# Designing a minibinder for bacterial aspartate kinase

The target is a bacterial aspartate kinase, possibly just one domain of it.

Target sequence: MTDPQKIETGGLIYKGHISMVGLIGIPTQPGIGGRYFSHLAEADIHVELIVNLFDGDKYDHILVCVDRDNFDATLEITQKIHEMVGSQSIIHDRNVALVCISSLDFEESQVIAGHMFKTLGDNDINILGISSSVSSVTCMIEDKDLDKALFELRQAFIL

Starting minibinder: SPREVILVKSGDKIIVGVFAELSEEDKEEAKEYIKEIKEAAKKGDFERMVEVEFELLKFLEERS

Computed backbone of the complex, before any changes:
Amino acid sequence: MTDPQKIETGGLIYKGHISMVGLIGIPTQPGIGGRYFSHLAEADIHVELIVNLFDGDKYDHILVCVDRDNFDATLEITQKIHEMVGSQSIIHDRNVALVCISSLDFEESQVIAGHMFKTLGDNDINILGISSSVSSVTCMIEDKDLDKALFELRQAFIL
Amino acid sequence: SPREVILVKSGDKIIVGVFAELSEEDKEEAKEYIKEIKEAAKKGDFERMVEVEFELLKFLEERS
Repeated sequence: MTDPQKIETGGLIYKGHISMVGLIGIPTQPGIGGRYFSHLAEADIHVELIVNLFDGDKYDHILVCVDRDNFDATLEITQKIHEMVGSQSIIHDRNVALVCISSLDFEESQVIAGHMFKTLGDNDINILGISSSVSSVTCMIEDKDLDKALFELRQAFIL
Repeated sequence: SPREVILVKSGDKIIVGVFAELSEEDKEEAKEYIKEIKEAAKKGDFERMVEVEFELLKFLEERS
């Protein structure tokens, strides 16, 4: 029996027990990203998510999500690269989760994004990050909120 | 490679950017969308933020 407020989707995936680390305001210098990723690889740190962002100015940002067991090692490597290249800052959150709802097309992604953000916000789940594409919308939230987020999103969408 | 628009909040810092390969001309246009998304996010104007986010995403998809 379908709730008339529910939205049709391509499914939900999620991952808890992760950490986020970001290297912010990287000077425009070739090879910095590759150096960072090589240090992570040499330490056997599996990266669950990598995003290299250009923000429209002279700076890039790199964000990674890793298994929480690797947070301290990732942060240490990130601090080394930060000092080496003179980036602006480091951001991090030790205890996060990702929730991703896939869409059937671009117009549906926008509807999903709005409904997803409203559902989480109405349930006092703080959204720490958002990644939107034509095929999916992903939110980063606090890990402690994951079970509640999954329960509420499963009520709000047809998965 | 998927094209994405990304926003992250950390403390009082709001970081907005794109994961896309763009010409210098298209980077300049993307700049204006990113600025507007940041402004909407700072104001808590969620509906405007989503609207501009998806306008940017449409722009990115048209440029591949």

All structures here are modelled, so every effect on binding is a prediction rather than a measurement.

## The first strand and the second helix

What does I6R+G17D+F46L+E53R do to the starting design, our first parent? Binder Ile6 rests against target Val51, Leu53 and Ser131, while Gly17 grazes target residues 53–55. Binder Phe46 meets target Phe117, and Glu53 hydrogen-bonds to target Ser132.

Result: The modelled interaction gets far weaker, with no reliable placement of the binder. A charged arginine among hydrophobic side chains is one plausible cause.

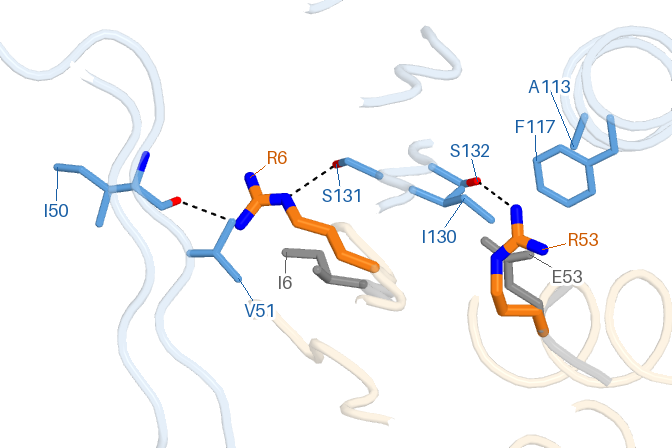
I6R and E53R near target Val51, Ser131 and Ser132, with old side chains gray, new ones orange and target residues blue. The close-ups each come from a single predicted structure, whose polar contacts are dashed; a bond that most other predictions lack is treated as absent in the text.

How does K13A+G17K+K38Q+E53G fare? Binder Lys13 and Glu53 hydrogen-bond to target Ser89 and Ser132, respectively. Binder Gly17 and Lys38 only brush the target, around Asp55.

Result: This variant is far inferior by the score, and its position is uncertain. Glycine cannot supply the side-chain bond to Ser132, and lysine may not fit where Gly17 sat.

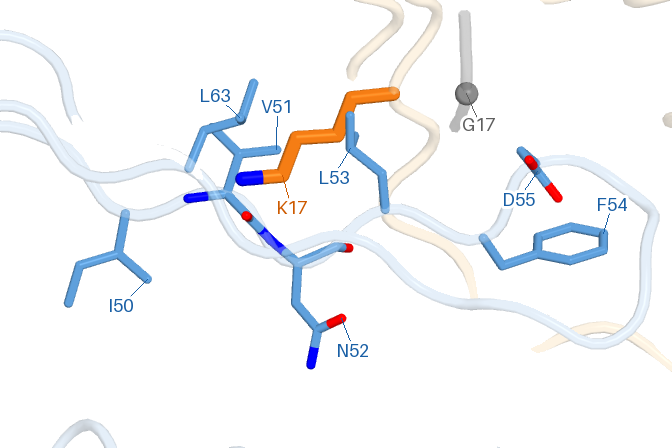
G17K, overlaid on the parent's pose, near target Leu53, Phe54 and Asp55.

What about V8T+F19M+E53D+L57A? Binder Val8 contacts target Leu63, Phe19 skims target residues 51–53, and Glu53 bonds to target Ser132. Binder Leu57 covers target Phe106 and residues 132–134.

Result: Again the modelled interaction is much weaker, and no dependable complex emerges. Threonine adds polarity and alanine removes bulk, both potentially costly at hydrophobic contacts.

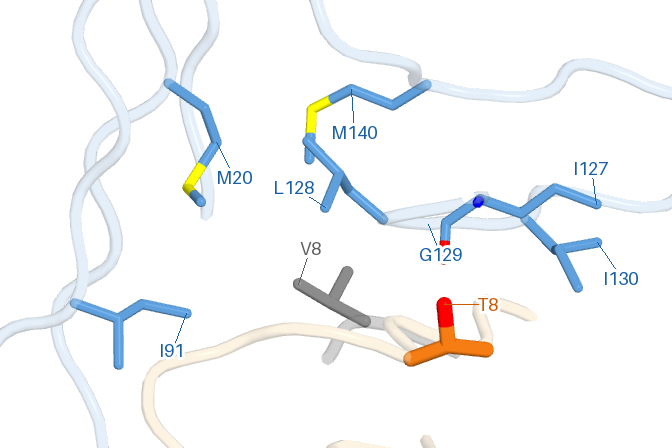
V8T, superimposed on the parent's pose, near target Met20, Ile91 and Leu128.

Where does K9F+K13R+E53Q+K58R lead? Binder Lys9 pairs its backbone with target Leu128. Binder Lys13 and Glu53 bond to target Ser89 and Ser132, and Lys58 touches target Phe106.

Result: The modelled interaction gets stronger, and this becomes the parent. Phe9 keeps the backbone bond and adds side-chain contact with Leu128. Arg13, Gln53 and Arg58 keep their predecessors' partners, while binder Val8 loosens from target Leu63. The added packing or the neutral amide at 53 may help, but neither is tested alone.

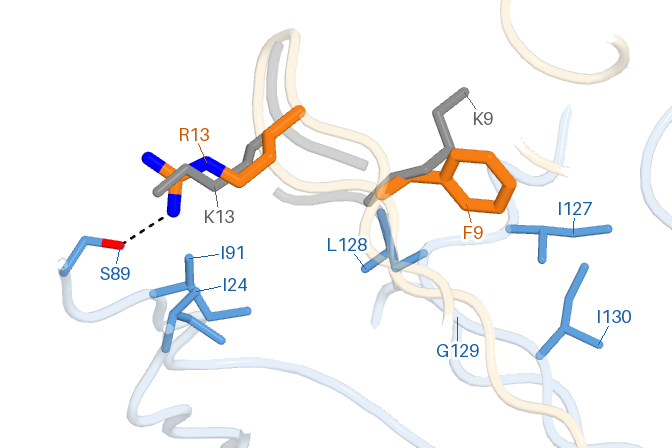
K9F and K13R with target Leu128, Ser89 and Ile91.

What follows from L7F+K27R+R58K? Binder Leu7 meets target Ile130 through both backbone bonding and packing. Binder Lys27 lies against target Phe54, and Arg58 against target Phe106.

Result: By the score, it is far inferior to the parent. All three replacements keep their contacts. Binder Val18 stops packing against target Phe54, but new contacts appear, including a salt bridge from binder Lys38 to target Asp55. The contacts do not explain so large a drop.

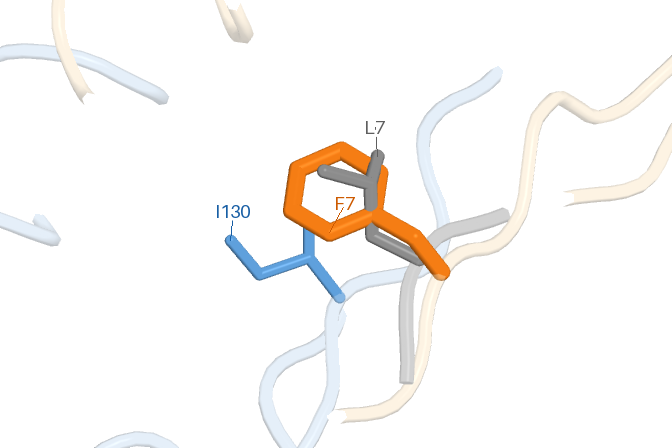
L7F beside target Ile130.

## The two strands and their neighbours

How does the interface respond to F9M+R13K+V16H+L57I? Binder Phe9 engages target Leu128, Arg13 bonds to target Ser89, and Val16 grazes target Asp55. Binder Leu57 contacts target Phe106, Ser133 and Val134.

Result: The modelled interaction weakens sharply, leaving no trustworthy pose. Isoleucine branches closer to the backbone than leucine and may suit this helical site less well.

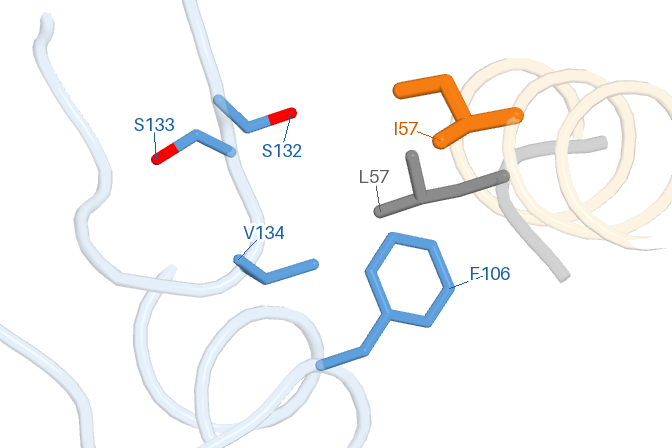
L57I among target Phe106, Ser132, Ser133 and Val134.

What happens with E4D+F9L+G17E+L57A? Binder Glu4 hydrogen-bonds to target Ser131, and Phe9 lies along target Leu128. Binder Gly17 sits close to target residues 53–55, and Leu57 against target Phe106, Ser133 and Val134.

Result: It is far inferior by the score and cannot be placed with confidence. Both Gly17 and Leu57 have been replaced in earlier losses, so crowding at one or a cavity at the other could be responsible.

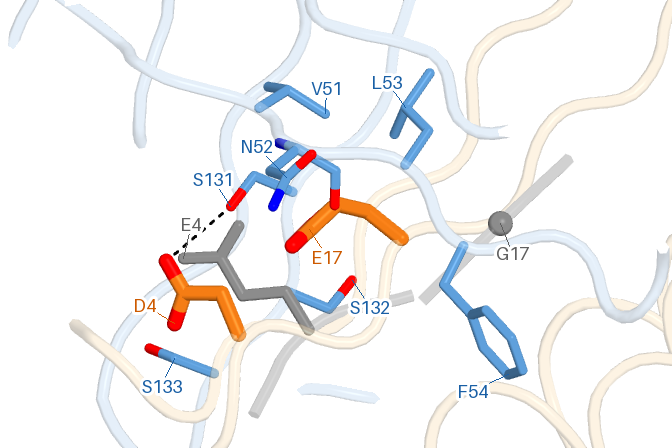
G17E and E4D near target Leu53, Phe54 and Ser131.

What comes of V5H+V8Y+K31F+M49L? Binder Val5 pairs its backbone with target Ser132, Val8 lightly contacts target Leu63 and Ile91, and Met49 brushes target Ile130. Binder Lys31 touches target Gly56 and forms a salt bridge with target Asp57.

Result: A much weaker modelled interaction, with no settled binding mode. Tyrosine may be too large for the space around position 8, and phenylalanine cannot make the salt bridge.

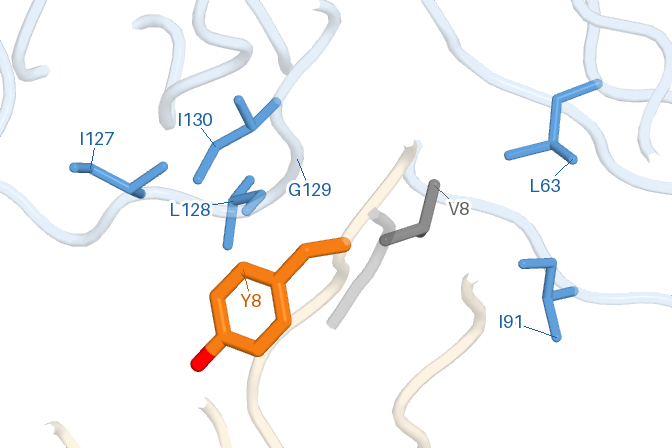
V8Y near target Leu63, Ile91 and Leu128.

How does I6M+V16Y+V18L+M49F compare? Binder Ile6 contacts target Val51, Leu53 and Ser131, and Val18 both packs and backbone-bonds with target Phe54. Binder Val16 and Met49 lightly touch target Asp55 and Ile130, respectively.

Result: The variant is far inferior by the score, its pose unresolved. Three strand residues lose their beta-branching, the fork near the backbone that favors strands, which may unsettle pairing with the target.

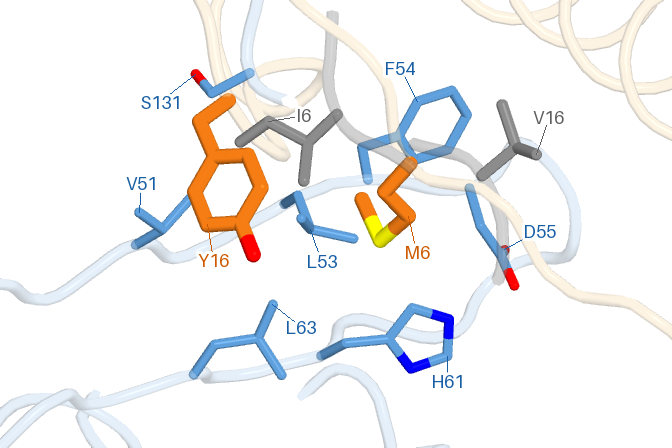
I6M and V16Y, laid onto the parent's pose, near target Val51, Leu53 and Asp55.

What is the effect of G17L+V18W+L57N? Binder Gly17 skims target residues 53–55, Val18 pairs with target Phe54, and Leu57 nestles against target Phe106, Ser133 and Val134.

Result: The modelled interaction gets far weaker, and the binder finds no convincing position. Acidic, basic and hydrophobic replacements for Gly17 have now all appeared in large losses, which suggests a lack of room. Bulky Trp18 and polar Asn57 are suspects too.

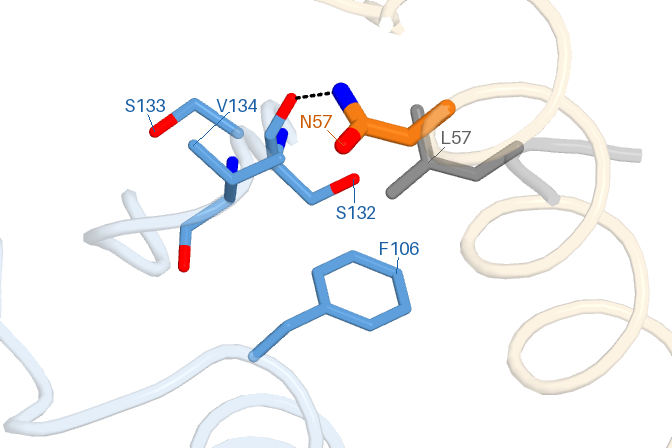
L57N beside target Phe106, Ser133 and Val134.

## The helices and their flanking contacts

What does I15M+K31Y+I34H+R58Y bring? Binder Ile15 contacts target Ile24 and His61. Binder Lys31 and Ile34 line the target's Asp55–Asp57 loop, and Arg58 meets target Phe106.

Result: It is far inferior by the score, with no credible docking. Tyr31 gives up the salt bridge to Asp57, and two new rings may crowd that loop, though the cause remains open.

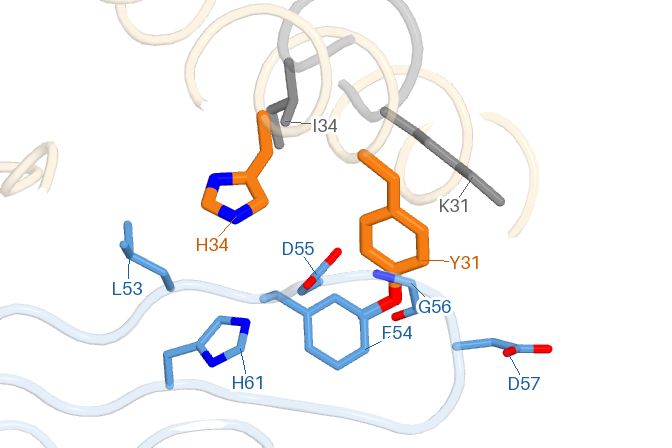
K31Y and I34H along target Asp55, Gly56 and Asp57.

How does L7V+F19L+E51A+L57M turn out? Binder Leu7 engages target Ile130, and Leu57 contacts target Phe106, Ser133 and Val134. Binder Phe19 grazes target residues 51–53, and Glu51 grazes target Gln110.

Result: The modelled interaction gets weaker. Val7 keeps the backbone bond but loses packing with Ile130, and Met57 trades Val134 for Ser132. Leu19 and Ala51 stay marginal, while binder Ile34 replaces Val18 in packing against target Phe54. Reduced hydrophobic contact at 7 and 57 may account for the decline.

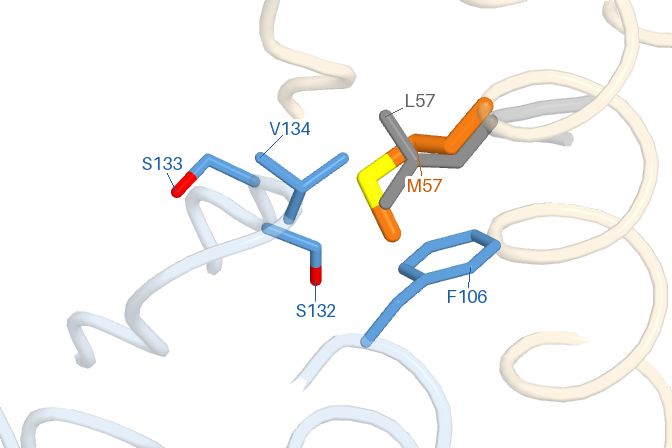
L57M with target Phe106, Ser132, Ser133 and Val134.

And I6L+I34Q+L57M? Binder Ile6 sits against target Val51, Leu53 and Ser131, and Ile34 against target Asp55. Binder Leu57 again starts from target Phe106, Ser133 and Val134.

Result: The design is far inferior by the score. Leu6 keeps the same partners, Gln34 adds hydrogen bonds to the backbone of target Phe54 and Gly56, and binder Lys38 forms a salt bridge with target Asp55. However, Met57 again loses Val134, and binder Ile15 loses target His61. Extra polar bonds apparently do not make up for altered packing.

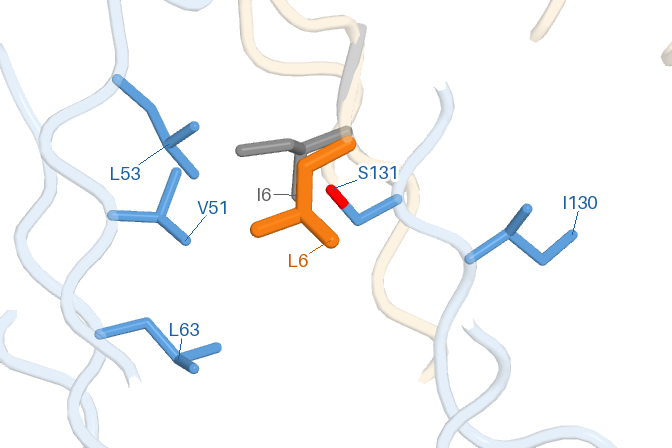
I6L near target Val51, Leu53 and Ser131.

## The strand pairing and the Phe117 patch

What changes with E4Q+I6V+V50I? Binder Glu4 bonds to target Ser131, Ile6 contacts target Val51, Leu53 and Ser131, and Val50 touches target Phe117.

Result: The modelled interaction strengthens, giving a new parent. Gln4 keeps its bond without the charge. Val6 gives up Val51 but remains beta-branched, unlike the other replacements tried there. Ile50 reaches target Ala113 as well as Phe117, and binder Phe46 and Leu57 regain contact with target Phe117 and Ser132, respectively. Closer helix packing may contribute.

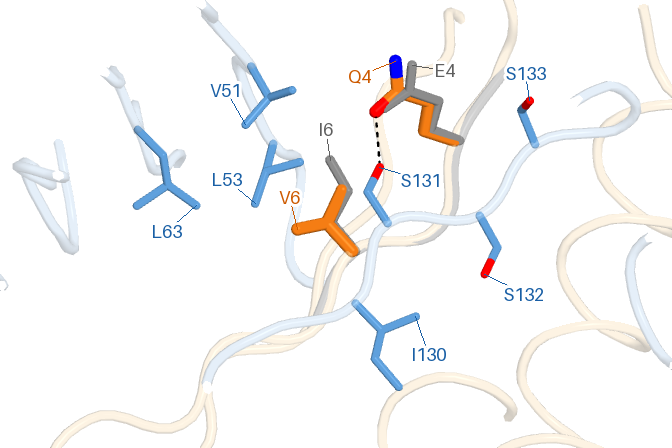
I6V and E4Q near target Leu53, Ser131 and Ser132.

What does R3P+V8I+S10H+F19D do? Binder Ser10 rests against target Ile91. The other contacts are faint: binder Arg3 with target Ser132 and Ser133, Val8 with a hydrophobic cluster including target Leu63, and Phe19 with target Asn52 and Leu53.

Result: Superior by the score, this variant takes over as parent. Pro3 stays peripheral, while Ile8 restores packing with Leu63. His10 keeps Ile91 and bonds to the backbone of target His92, and Asp19 contacts Asn52 and bonds to its backbone. Firming up loose contacts probably helps, although the credit cannot be divided.

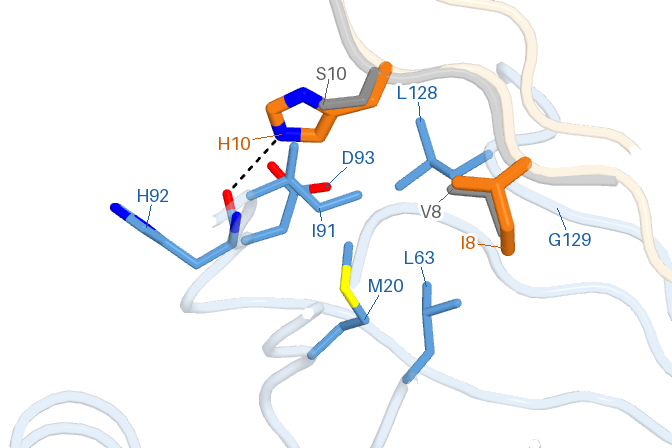
V8I and S10H with target Leu63, Ile91 and His92.

How does F9E+R13L+K31V+Q53N perform? Binder Phe9 engages target Leu128, and Lys31 touches target Gly56. Binder Arg13 and Gln53 bond to target Ser89 and Ser132.

Result: The modelled interaction is essentially unchanged, so the parent stays. Glu9 keeps only the backbone bond, and Leu13 loses Ser89. Val31 adds contact with target Phe54, Asn53 still bonds to Ser132, and binder Lys38 forms a salt bridge with target Asp55. Either the lost contacts matter little or the gains offset them.

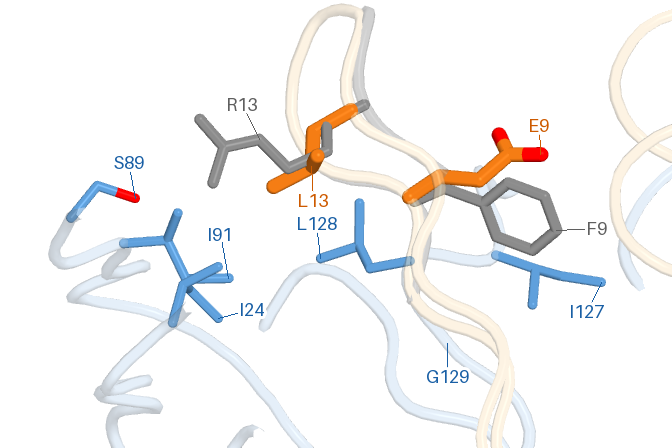
F9E and R13L near target Leu128, Ser89 and Ile91.

What about V5A+K27E+F46K+I50V? Binder Val5 pairs with target Ser132, and Lys27 touches target Phe54. Binder Phe46 and Ile50 share target Phe117, with Ile50 also reaching target Ala113.

Result: The variant is about level by the score, and the parent is kept. Ala5 and Glu27 preserve their contacts, Lys46 has no stable partner, and Val50 retains only Phe117. Binder Leu22 gains packing with target Phe54, as does Gln53 with target Ser132, perhaps compensating.

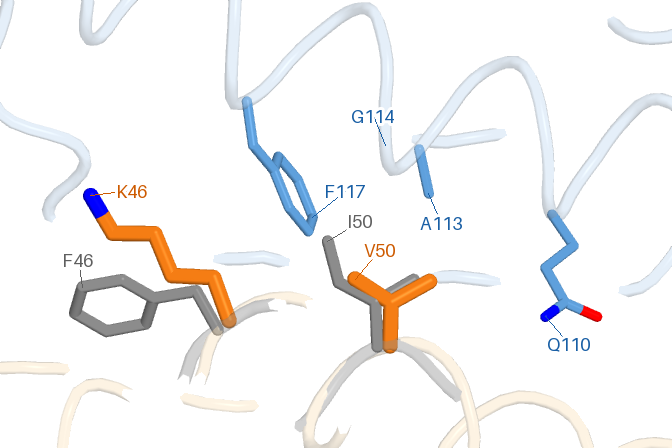
I50V and F46K near target Ala113 and Phe117.

## What the target wants

The best design combines K9F+K13R+E53Q+K58R, E4Q+I6V+V50I and R3P+V8I+S10H+F19D. It is far superior to the start by the score, with a confidently predicted interface.

Final sequence: SPPQVVLIFHGDRIIVGVDAELSEEDKEEAKEYIKEIKEAAKKGDFERMIEVQFELLRFLEERS

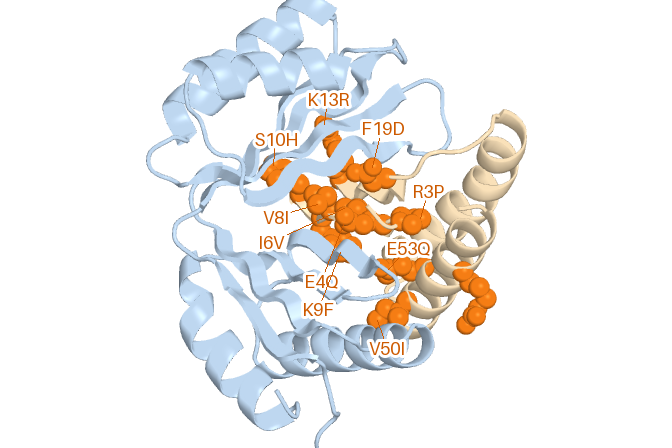
The whole final complex, with the target pale blue, the binder pale orange and side chains that differ from the start as orange spheres.

The predictions favor backbone pairing from binder positions 5, 7 and 9 to target Ser132, Ile130 and Leu128, and from binder Val18 to target Phe54. Beta-branched hydrophobic residues suit binder positions 6 and 8, facing target Leu53 and Leu63. Leucine is preferred at 7 and glycine at 17.

On the binder's second helix, they favor leucine at 57 against target Phe106. Binder Phe54, never varied, spans target Phe106 to Ala113, and valine or isoleucine at 50 covers target Phe117. Neutral amides suit binder positions 4 and 53, bonding to target Ser131 and Ser132, while binder His10 and Asp19 supply bonds to the target's backbone. The binder's side chains at 9, 13, 27, 31 and 46 appear more negotiable.

The changes to avoid in the binder are side chains at 17, bulkier residues at 18, long ones at 6, polar ones at 8 and replacements for Leu57. Since substitutions always came in groups, these preferences are inferences from predicted trends.